The target is Acyl-CoA thioesterase.

Target sequence: MNAPSRLDTTPRLEDFPFRLADNVRFGDLDPNQHVNNAVYATYFETGRVTLMKLPEYGLTPPGLAWIMVRLDMHFRAELHWPNTIELGLGVVKLGRTSVTFEQVVFSNGKCIASATSVGVLLDEATRRPAALTAEVLEKLRPWHKRGIEVAPPGT

Starting binder sequence: KADYSDPNLDFSQLDDDDFFDENGKLIVFVRVTDPDKPDKALVAILPPLPKGGYVRVKEDDDGNLVLVMYDADGNVVDVVPLKPMGQ

This is the structural model for those sequences.
């Protein structure tokens, strides 16, 4: 009754298997010397595109492309410069044509921002959603968020 | 169908059927919770990005959040304001 609420409200970086370190840029700051809230979307995008589009991860079959269709961001704490961040990303749901991620931005052990995002696989020629292939599903397996079960795609 | 007017909608529970507007077109839906106004979610709806395109969240000159849509060459092709839900 009580433990799930605590897990739902306080992300833990260790639960996110895909990790990417980055730096706060001076240009990220607003006039109040905090990272501009809008910049967090760029941090989340960096994590997604690094995993989904770089060839070494094998997640983008020829002729197909990933497109973000949902993004739900929560700003949790202010971030200052100079600083470093750690981006975390984990798969939480697999649909027939889609993948749902949870994403986090951490700095100095603290969750600064979090998001839920959904990507849809599209056929570039037809512009229609394409089913996740067995190869894509297998290559997503290392990136399942820890501590949960990620069910196979439903019907 | 997901009810996008519900501020408690959980995006992690969405399925493939949920990614279309009332006219059956695939759409992008972005929601942001401002830390200064935690009870006021801001939302925007836009079409899928063009091939090679990307979106940035920015502030306009009045401090309001906007989505700026870019093509593959970095040209701005749309600017969509984030607004309170139901507007």
């Amino acid at each position: 009754m009580n433990a799930p609420s605590r897990l739902d409200t306080t992300p833990r970086l260790e639960d996110f298997p895909f990790r990417l370190a980055d730096n706060v840029r001076f240009g990220d700051l607003d006039p109040n010397q905090h990272v501009n809230n809008a910049v967090y979307a760029t941090y989340f995008e960096t994590g997604r595109v690094t995993l989904m589009k770089l060839p070494e991860y094998g997640l983008t079959p020829p002729g197909l492309a990933w497109i973000m269709v949902r993004l739900d961001m929560h700003f949790r704490a202010e971030l200052h410069w100079p600083n470093t961040i750690e981006l975390g990303l984990g798969v939480v749901k697999l649909g027939r044509t889609s993948v749902t991620f949870e994403q986090v931005v951490f700095s100095n052990g603290k969750c600064i921002a979090s998001a839920t995002s959904v990507g849809v696989l599209l056929d570039e020629a037809t512009r229609r959603p394409a089913a996740l292939t067995a190869e894509v599903l297998e290559k997503l397996r290392p990136w399942h968020k820890r501590g949960i079960e990620v069910a196979p795609p439903g019907t | 169908k997901a009810d996008y007017s519900d501020p408690n909608l959980d995006f992690s529970q969405l399925d493939d059927d949920d990614f279309f507007d009332e006219n059956g077109k695939l759409i992008v839906f972005v929601r942001v919770t401002d830390p200064d106004k935690p009870d006021k979610a801001l939302v925007a709806i836009l079409p899928p990005l063009p091939k090679g395109g990307y979106v940035r969240v920015k502030e306009d000159d009045d401090g309001n959040l906007v989505l700026v849509m870019y093509d593959a060459d970095g040209n701005v092709v749309d600017v969509v304001p984030l607004k309170p839900m139901g507007q």

Every structure and every effect described here is computed, not measured: each mutant was judged by comparing how a structure prediction model scored its interface with how it scored the parent's.

D16T was evaluated for its effect on binding to the target, and the predicted call is unfavorable. Binder residue Asp16 lies in a loop, where its side chain hydrogen-bonds to the backbone of target Thr97 and to the side chains of target Thr97 and Ser98. Threonine keeps only a hydrogen bond to Thr97. New contacts appear elsewhere, with the backbones of binder Gln13 and Leu14 bonding to target Lys93 and binder Leu26 reaching target Ile67, but they do not make up the difference. The likely reason is the loss of the carboxylate, which could serve several polar partners at once. The parent sequence keeps Asp16.

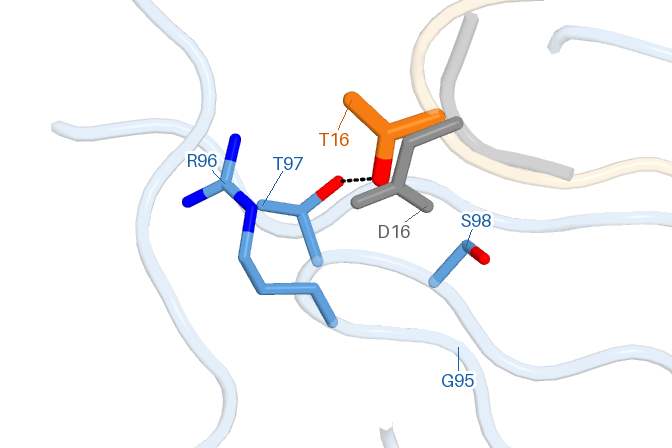
D16T, with the old side chain in gray, the new one in orange and target residues Gly95, Arg96, Thr97 and Ser98 in blue. Here and below, any dashes link polar atoms that lie close in one sampled model; some don't hold up in repeat predictions, and the text doesn't count them.

When D18H is modeled, the complex with the target is predicted to be destabilized. Asp18 sits in the same binder loop, and its backbone hydrogen-bonds to target Arg70. Histidine at this position keeps that bond, since it does not depend on the side chain. The listed contacts are therefore the same before and after, and they leave the loss unexplained. Asp18 stays in the parent sequence.

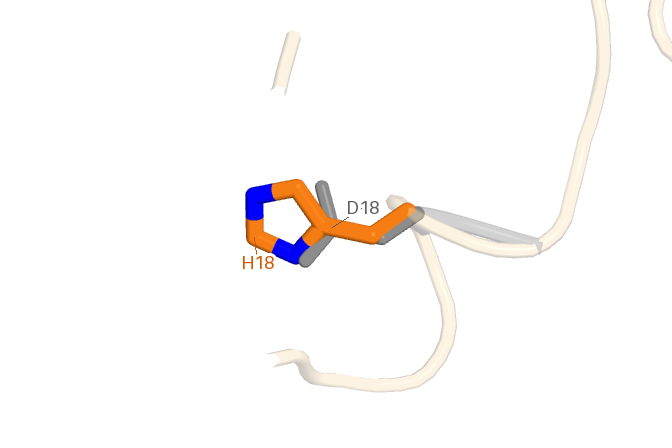
D18H, where no target residue is close enough to be drawn.

Variant V30A, scored against the target: a predicted loss in affinity. Val30 is on the binder's first strand, with its side chain against target Leu71. Alanine leaves only a marginal contact there. Binder Leu26 picks up target Ile67, yet the mutant still ranks below its parent. Alanine is probably too small to fill the space that valine occupied beside a greasy leucine. The mutation is dropped.

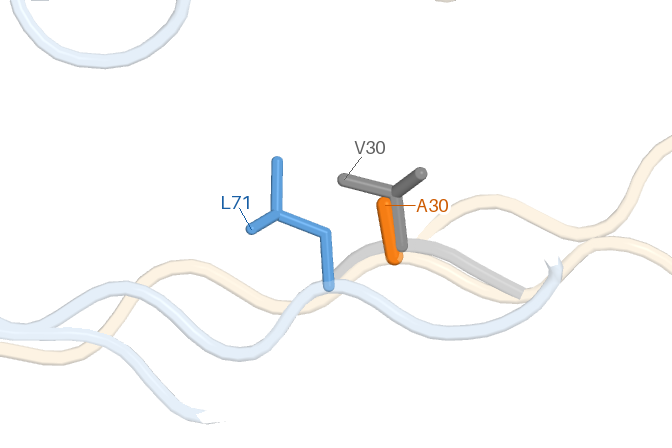
V30A beside target residue Leu71.

Note re K51P: it is predicted to leave affinity for the target as is. Lys51 is in a binder loop at the margin of the interface, only just within reach of target Glu124. Proline makes an equally slight contact, now with target Arg127. With so little contact on either side of the change, there was probably little to lose. The parent sequence is unchanged.

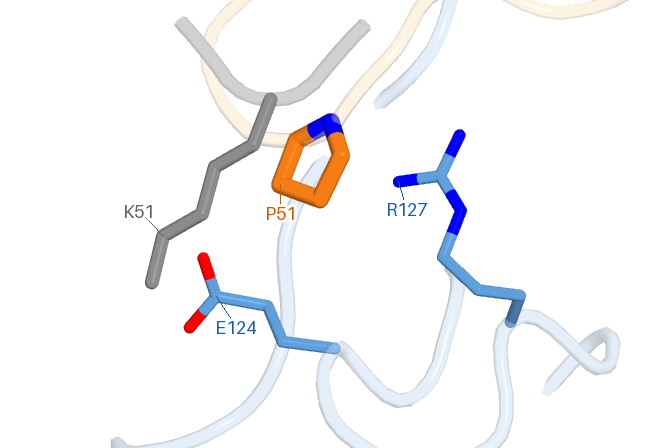
K51P near target residues Glu124 and Arg127.

Against the parent sequence, the K58M variant is predicted to tie on affinity. Lys58, on the binder's third strand, grazes target Ala38, and methionine does the same. Exchanging a charged side chain for an uncharged one of similar length seems to matter little here, presumably because the lysine has no charged partner on the target. Lys58 remains.

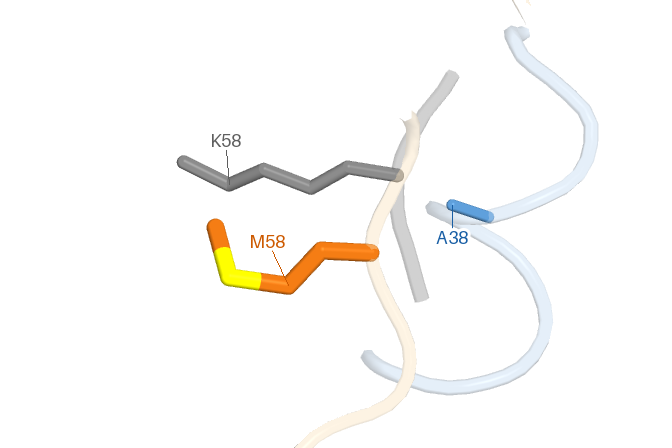
K58M near target residue Ala38.

L49M was evaluated for its effect on binding to the target, and the predicted call is neutral. Leu49, in a binder loop, rests against target Ile67. Methionine gives up that hydrophobic contact, while the backbone at the same position gains a hydrogen bond to target Arg127. The gain may offset the loss. The parent sequence keeps Leu49.

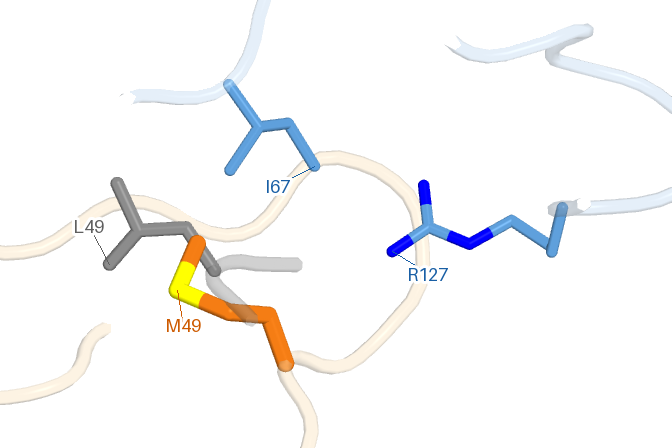
L49M near target residues Ile67 and Arg127.

When F11V is modeled, the complex with the target is predicted to be unaffected. Phe11 is a loop residue of the binder that lies across target Arg70, Leu71, Asp72 and Thr116. Valine still touches Arg70, Asp72 and Thr116 but no longer Leu71, and binder Val30 loses its own contact with Leu71 as well. The smaller side chain is still hydrophobic and holds most of the surface, which probably explains the tie. Phe11 stays.

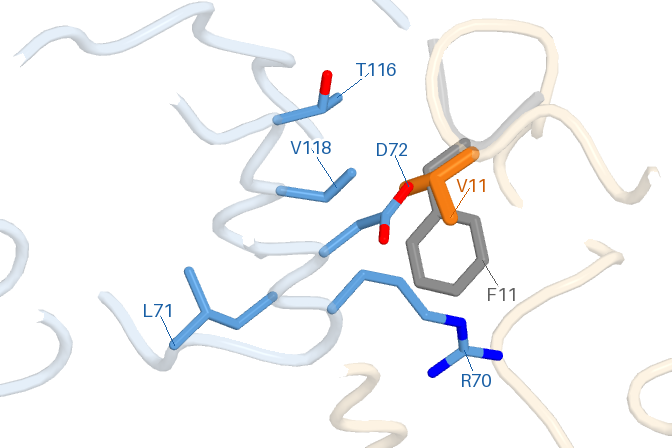
F11V near target residues Arg70, Leu71, Asp72, Thr116 and Val118.

Variant F29Y, scored against the target: a predicted gain in affinity. Phe29 is on the binder's first strand, where its backbone pairs with target Val69 and Leu71 and its ring lies against target Arg70. Tyrosine keeps all of this, so the listed contacts do not explain the improvement. The one chemical difference is a hydroxyl on an otherwise unchanged aromatic ring, and that added polarity may suit the surroundings, though no new bond is seen. F29Y is carried forward, and the parent sequence now has Tyr29.

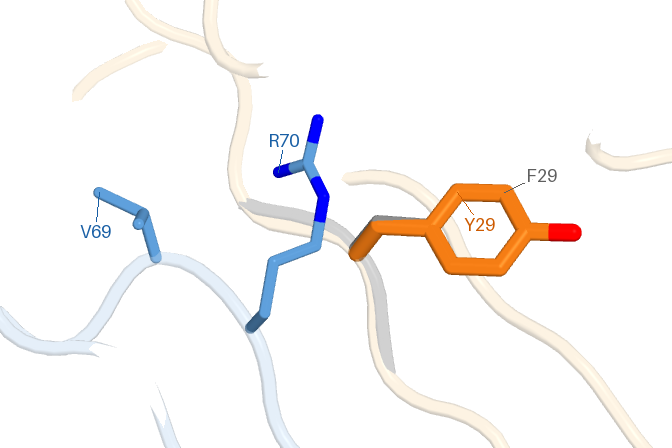
F29Y near target residues Val69 and Arg70.

Note re F11M: it is predicted to weaken affinity for the target. In the Tyr29 parent, binder Phe11 again covers target Arg70, Leu71, Asp72 and Thr116. Methionine retains only Asp72 and Thr116. Elsewhere, binder Asp15 loses a salt bridge with target Lys93 and the backbone of binder Pro50 loses a hydrogen bond to target Arg127, while binder Phe19 gains contact with target Ser98. Valine at position 11, tried in the earlier parent, kept its hold on Arg70 and tied, so losing Arg70 may be what hurts here, although the distant losses could share the blame. Phe11 is retained.

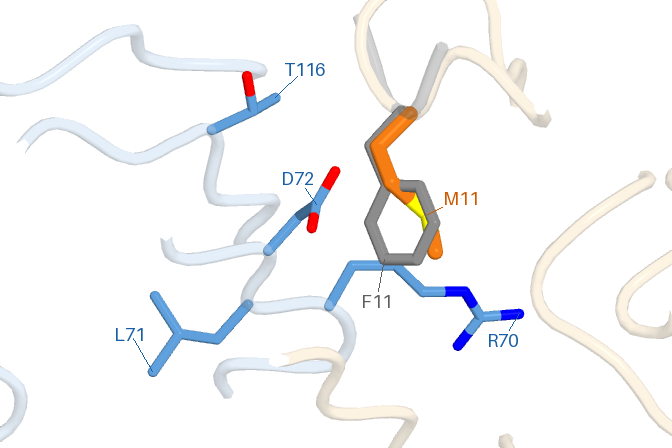
F11M near target residues Arg70, Leu71, Asp72 and Thr116.

Against the parent sequence, the E59Q variant is predicted to tie on affinity. Glu59, on the binder's third strand, hydrogen-bonds to target Asn36 and rests against it, and glutamine does both. Contacts also shift elsewhere: binder Phe19 gains target Val120, binder Leu26 loses it, and the Pro50 backbone loses its bond to Arg127. Asparagine is neutral, so a polar partner of the right length probably serves it as well as a charged one. Glu59 stays in the parent sequence.

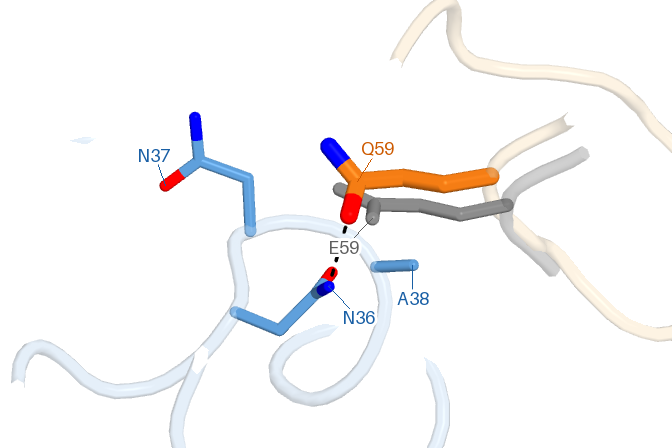
E59Q near target residues Asn36, Asn37 and Ala38.

R31K was evaluated for its effect on binding to the target, and the predicted call is unfavorable. Arg31 is in the middle of the binder's first strand. Its backbone pairs with target Leu71 and Met73, and its side chain lies along target Asp72 and forms a salt bridge with it. Lysine keeps the pairing and the contact but not the salt bridge. Binder Phe19 and Phe20 gain contact with target Val120, and Phe20 with Leu122, while binder Tyr4 lets go of Arg70 and Phe11 of Leu71. The missing salt bridge is the likeliest cause, since a positive charge alone does not restore it. Arg31 stays.

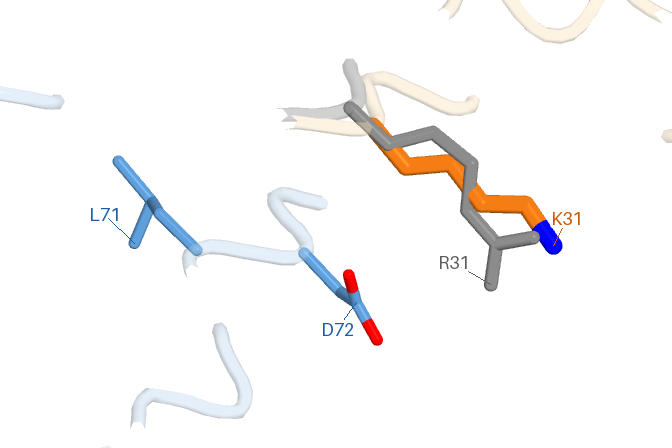
R31K near target residues Leu71 and Asp72.

When P35L is modeled, the complex with the target is predicted to be stabilized. Pro35 is in the binder loop just after the first strand, against target His74, Phe75 and Arg76. Leucine has only a faint contact with Phe75 and Arg76, so the gain does not come from a better local fit. Elsewhere, the Phe11 backbone gains a hydrogen bond to Arg70, and Phe19 and Phe20 reach Val120, while Tyr4 loses Arg70 and Phe11 loses Leu71. Most of these shifts also accompanied R31K, which fared worse, so the contacts do not settle the matter. P35L is carried forward, and the parent sequence now has both Tyr29 and Leu35.

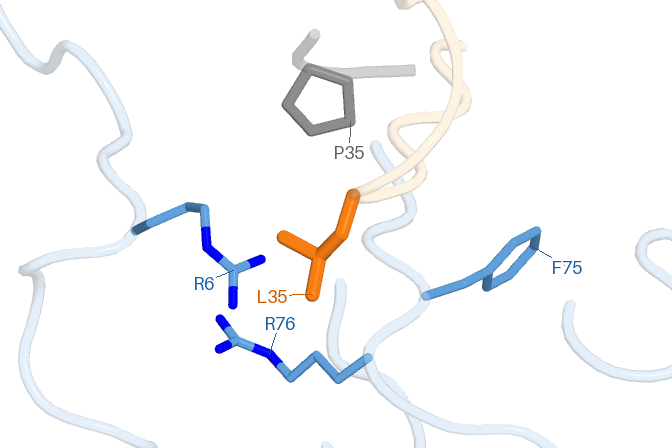
P35L near target residues Arg6, Phe75 and Arg76, with the old binder laid onto the new pose.

Variant I45V, scored against the target: no predicted change in affinity. Ile45 is on the binder's second strand and has no lasting contact with the target, and neither does valine. The two side chains differ by a single carbon and are both hydrophobic, so a tie is unsurprising. Ile45 remains.

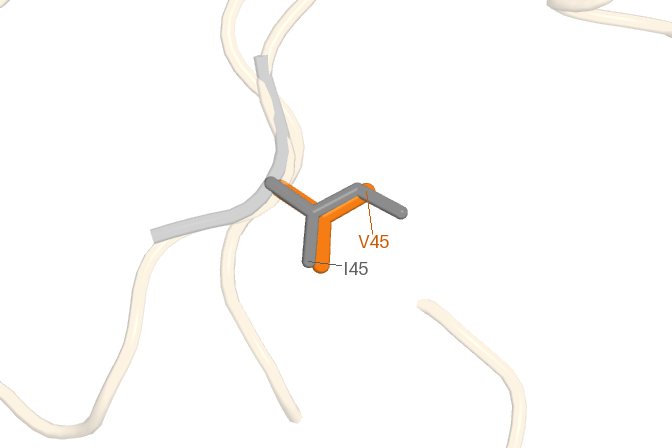
I45V, where no target residue is close enough to be drawn.

Note re F11R: it is predicted to leave affinity for the target as is. In the current parent, binder Phe11 lies against target Arg70 and Asp72, and its backbone hydrogen-bonds to Arg70. Arginine keeps the backbone bond and forms a salt bridge with Asp72, but it also brings a second positive charge close to Arg70. Binder Asp34 gains contact with target Phe75. Attraction to Asp72 and repulsion from Arg70 may roughly cancel. The parent sequence keeps Phe11.

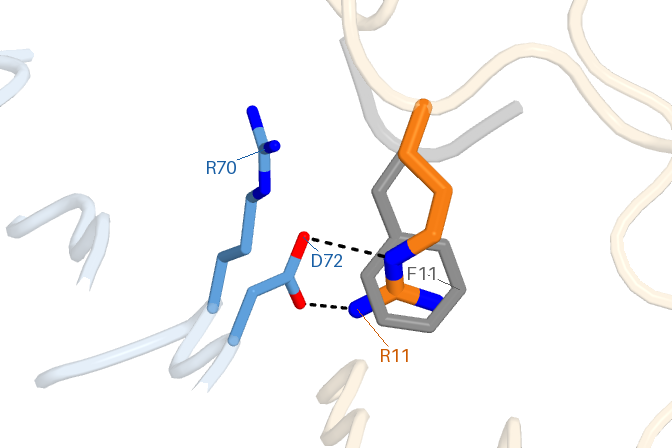
F11R near target residues Arg70 and Asp72.

Against the parent sequence, the F20W variant is predicted to tie on affinity. Phe20, in a binder loop, sits on target Val120, Leu122 and Pro129. Tryptophan keeps Leu122 and Pro129 but loses Val120. It is still a large aromatic side chain on a hydrophobic patch, which probably explains why so little changes. Phe20 stays.

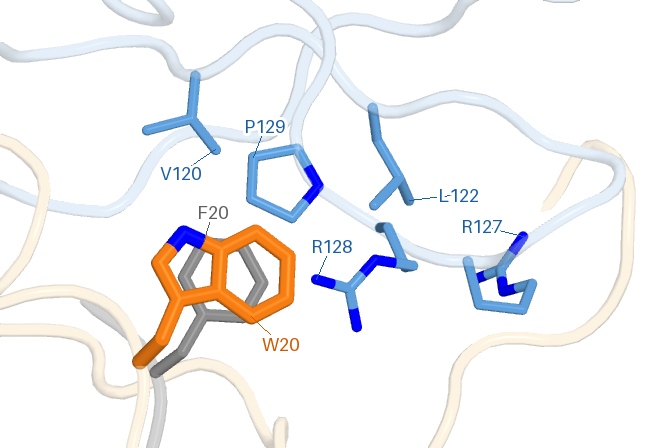
F20W near target residues Val120, Leu122, Arg127, Arg128 and Pro129.

The best design overall is therefore the starting binder with F29Y/P35L. It is predicted to be far better than the start, with a confidently modeled interface, though whether it binds in reality is unknown.

Final binder sequence: KADYSDPNLDFSQLDDDDFFDENGKLIVYVRVTDLDKPDKALVAILPPLPKGGYVRVKEDDDGNLVLVMYDADGNVVDVVPLKPMGQ

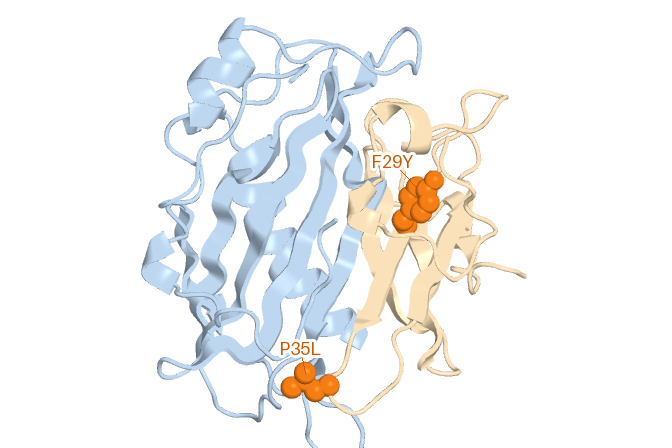
The whole final complex, with the target in pale blue, the binder in pale orange and the side chains that differ from the start as orange spheres.

What the predictions favor for this target is a binder strand laid along the target strand that runs from Val69 to Phe75. Binder residues 29, 31 and 33 pair with it through their backbones. Position 29 should be aromatic, with tyrosine preferred to phenylalanine. Position 31 should be arginine, which forms a salt bridge with target Asp72 that lysine fails to make. At position 30, valine is preferred to the smaller alanine.

Beside the strand, position 16 favors aspartate, whose carboxylate serves target Thr97 and Ser98. Position 18 also favors aspartate over histidine, for reasons the contacts do not show. Position 20 accepts either large aromatic tried against the target's Val120, Leu122 and Pro129. Position 11 is tolerant but not indifferent: phenylalanine, valine and arginine rank alike, while methionine falls behind, perhaps because it loses Arg70.

Positions 45, 49, 51, 58 and 59 accept the single changes tried, which leaves some freedom to adjust them for other purposes. What to avoid is trimming a side chain that fills a hydrophobic contact, as at position 30, or giving up a charged group that holds polar partners, as at positions 16 and 31. Leucine at position 35 adds a caution: it is favored over proline despite touching the target less, so local contact alone is an incomplete guide.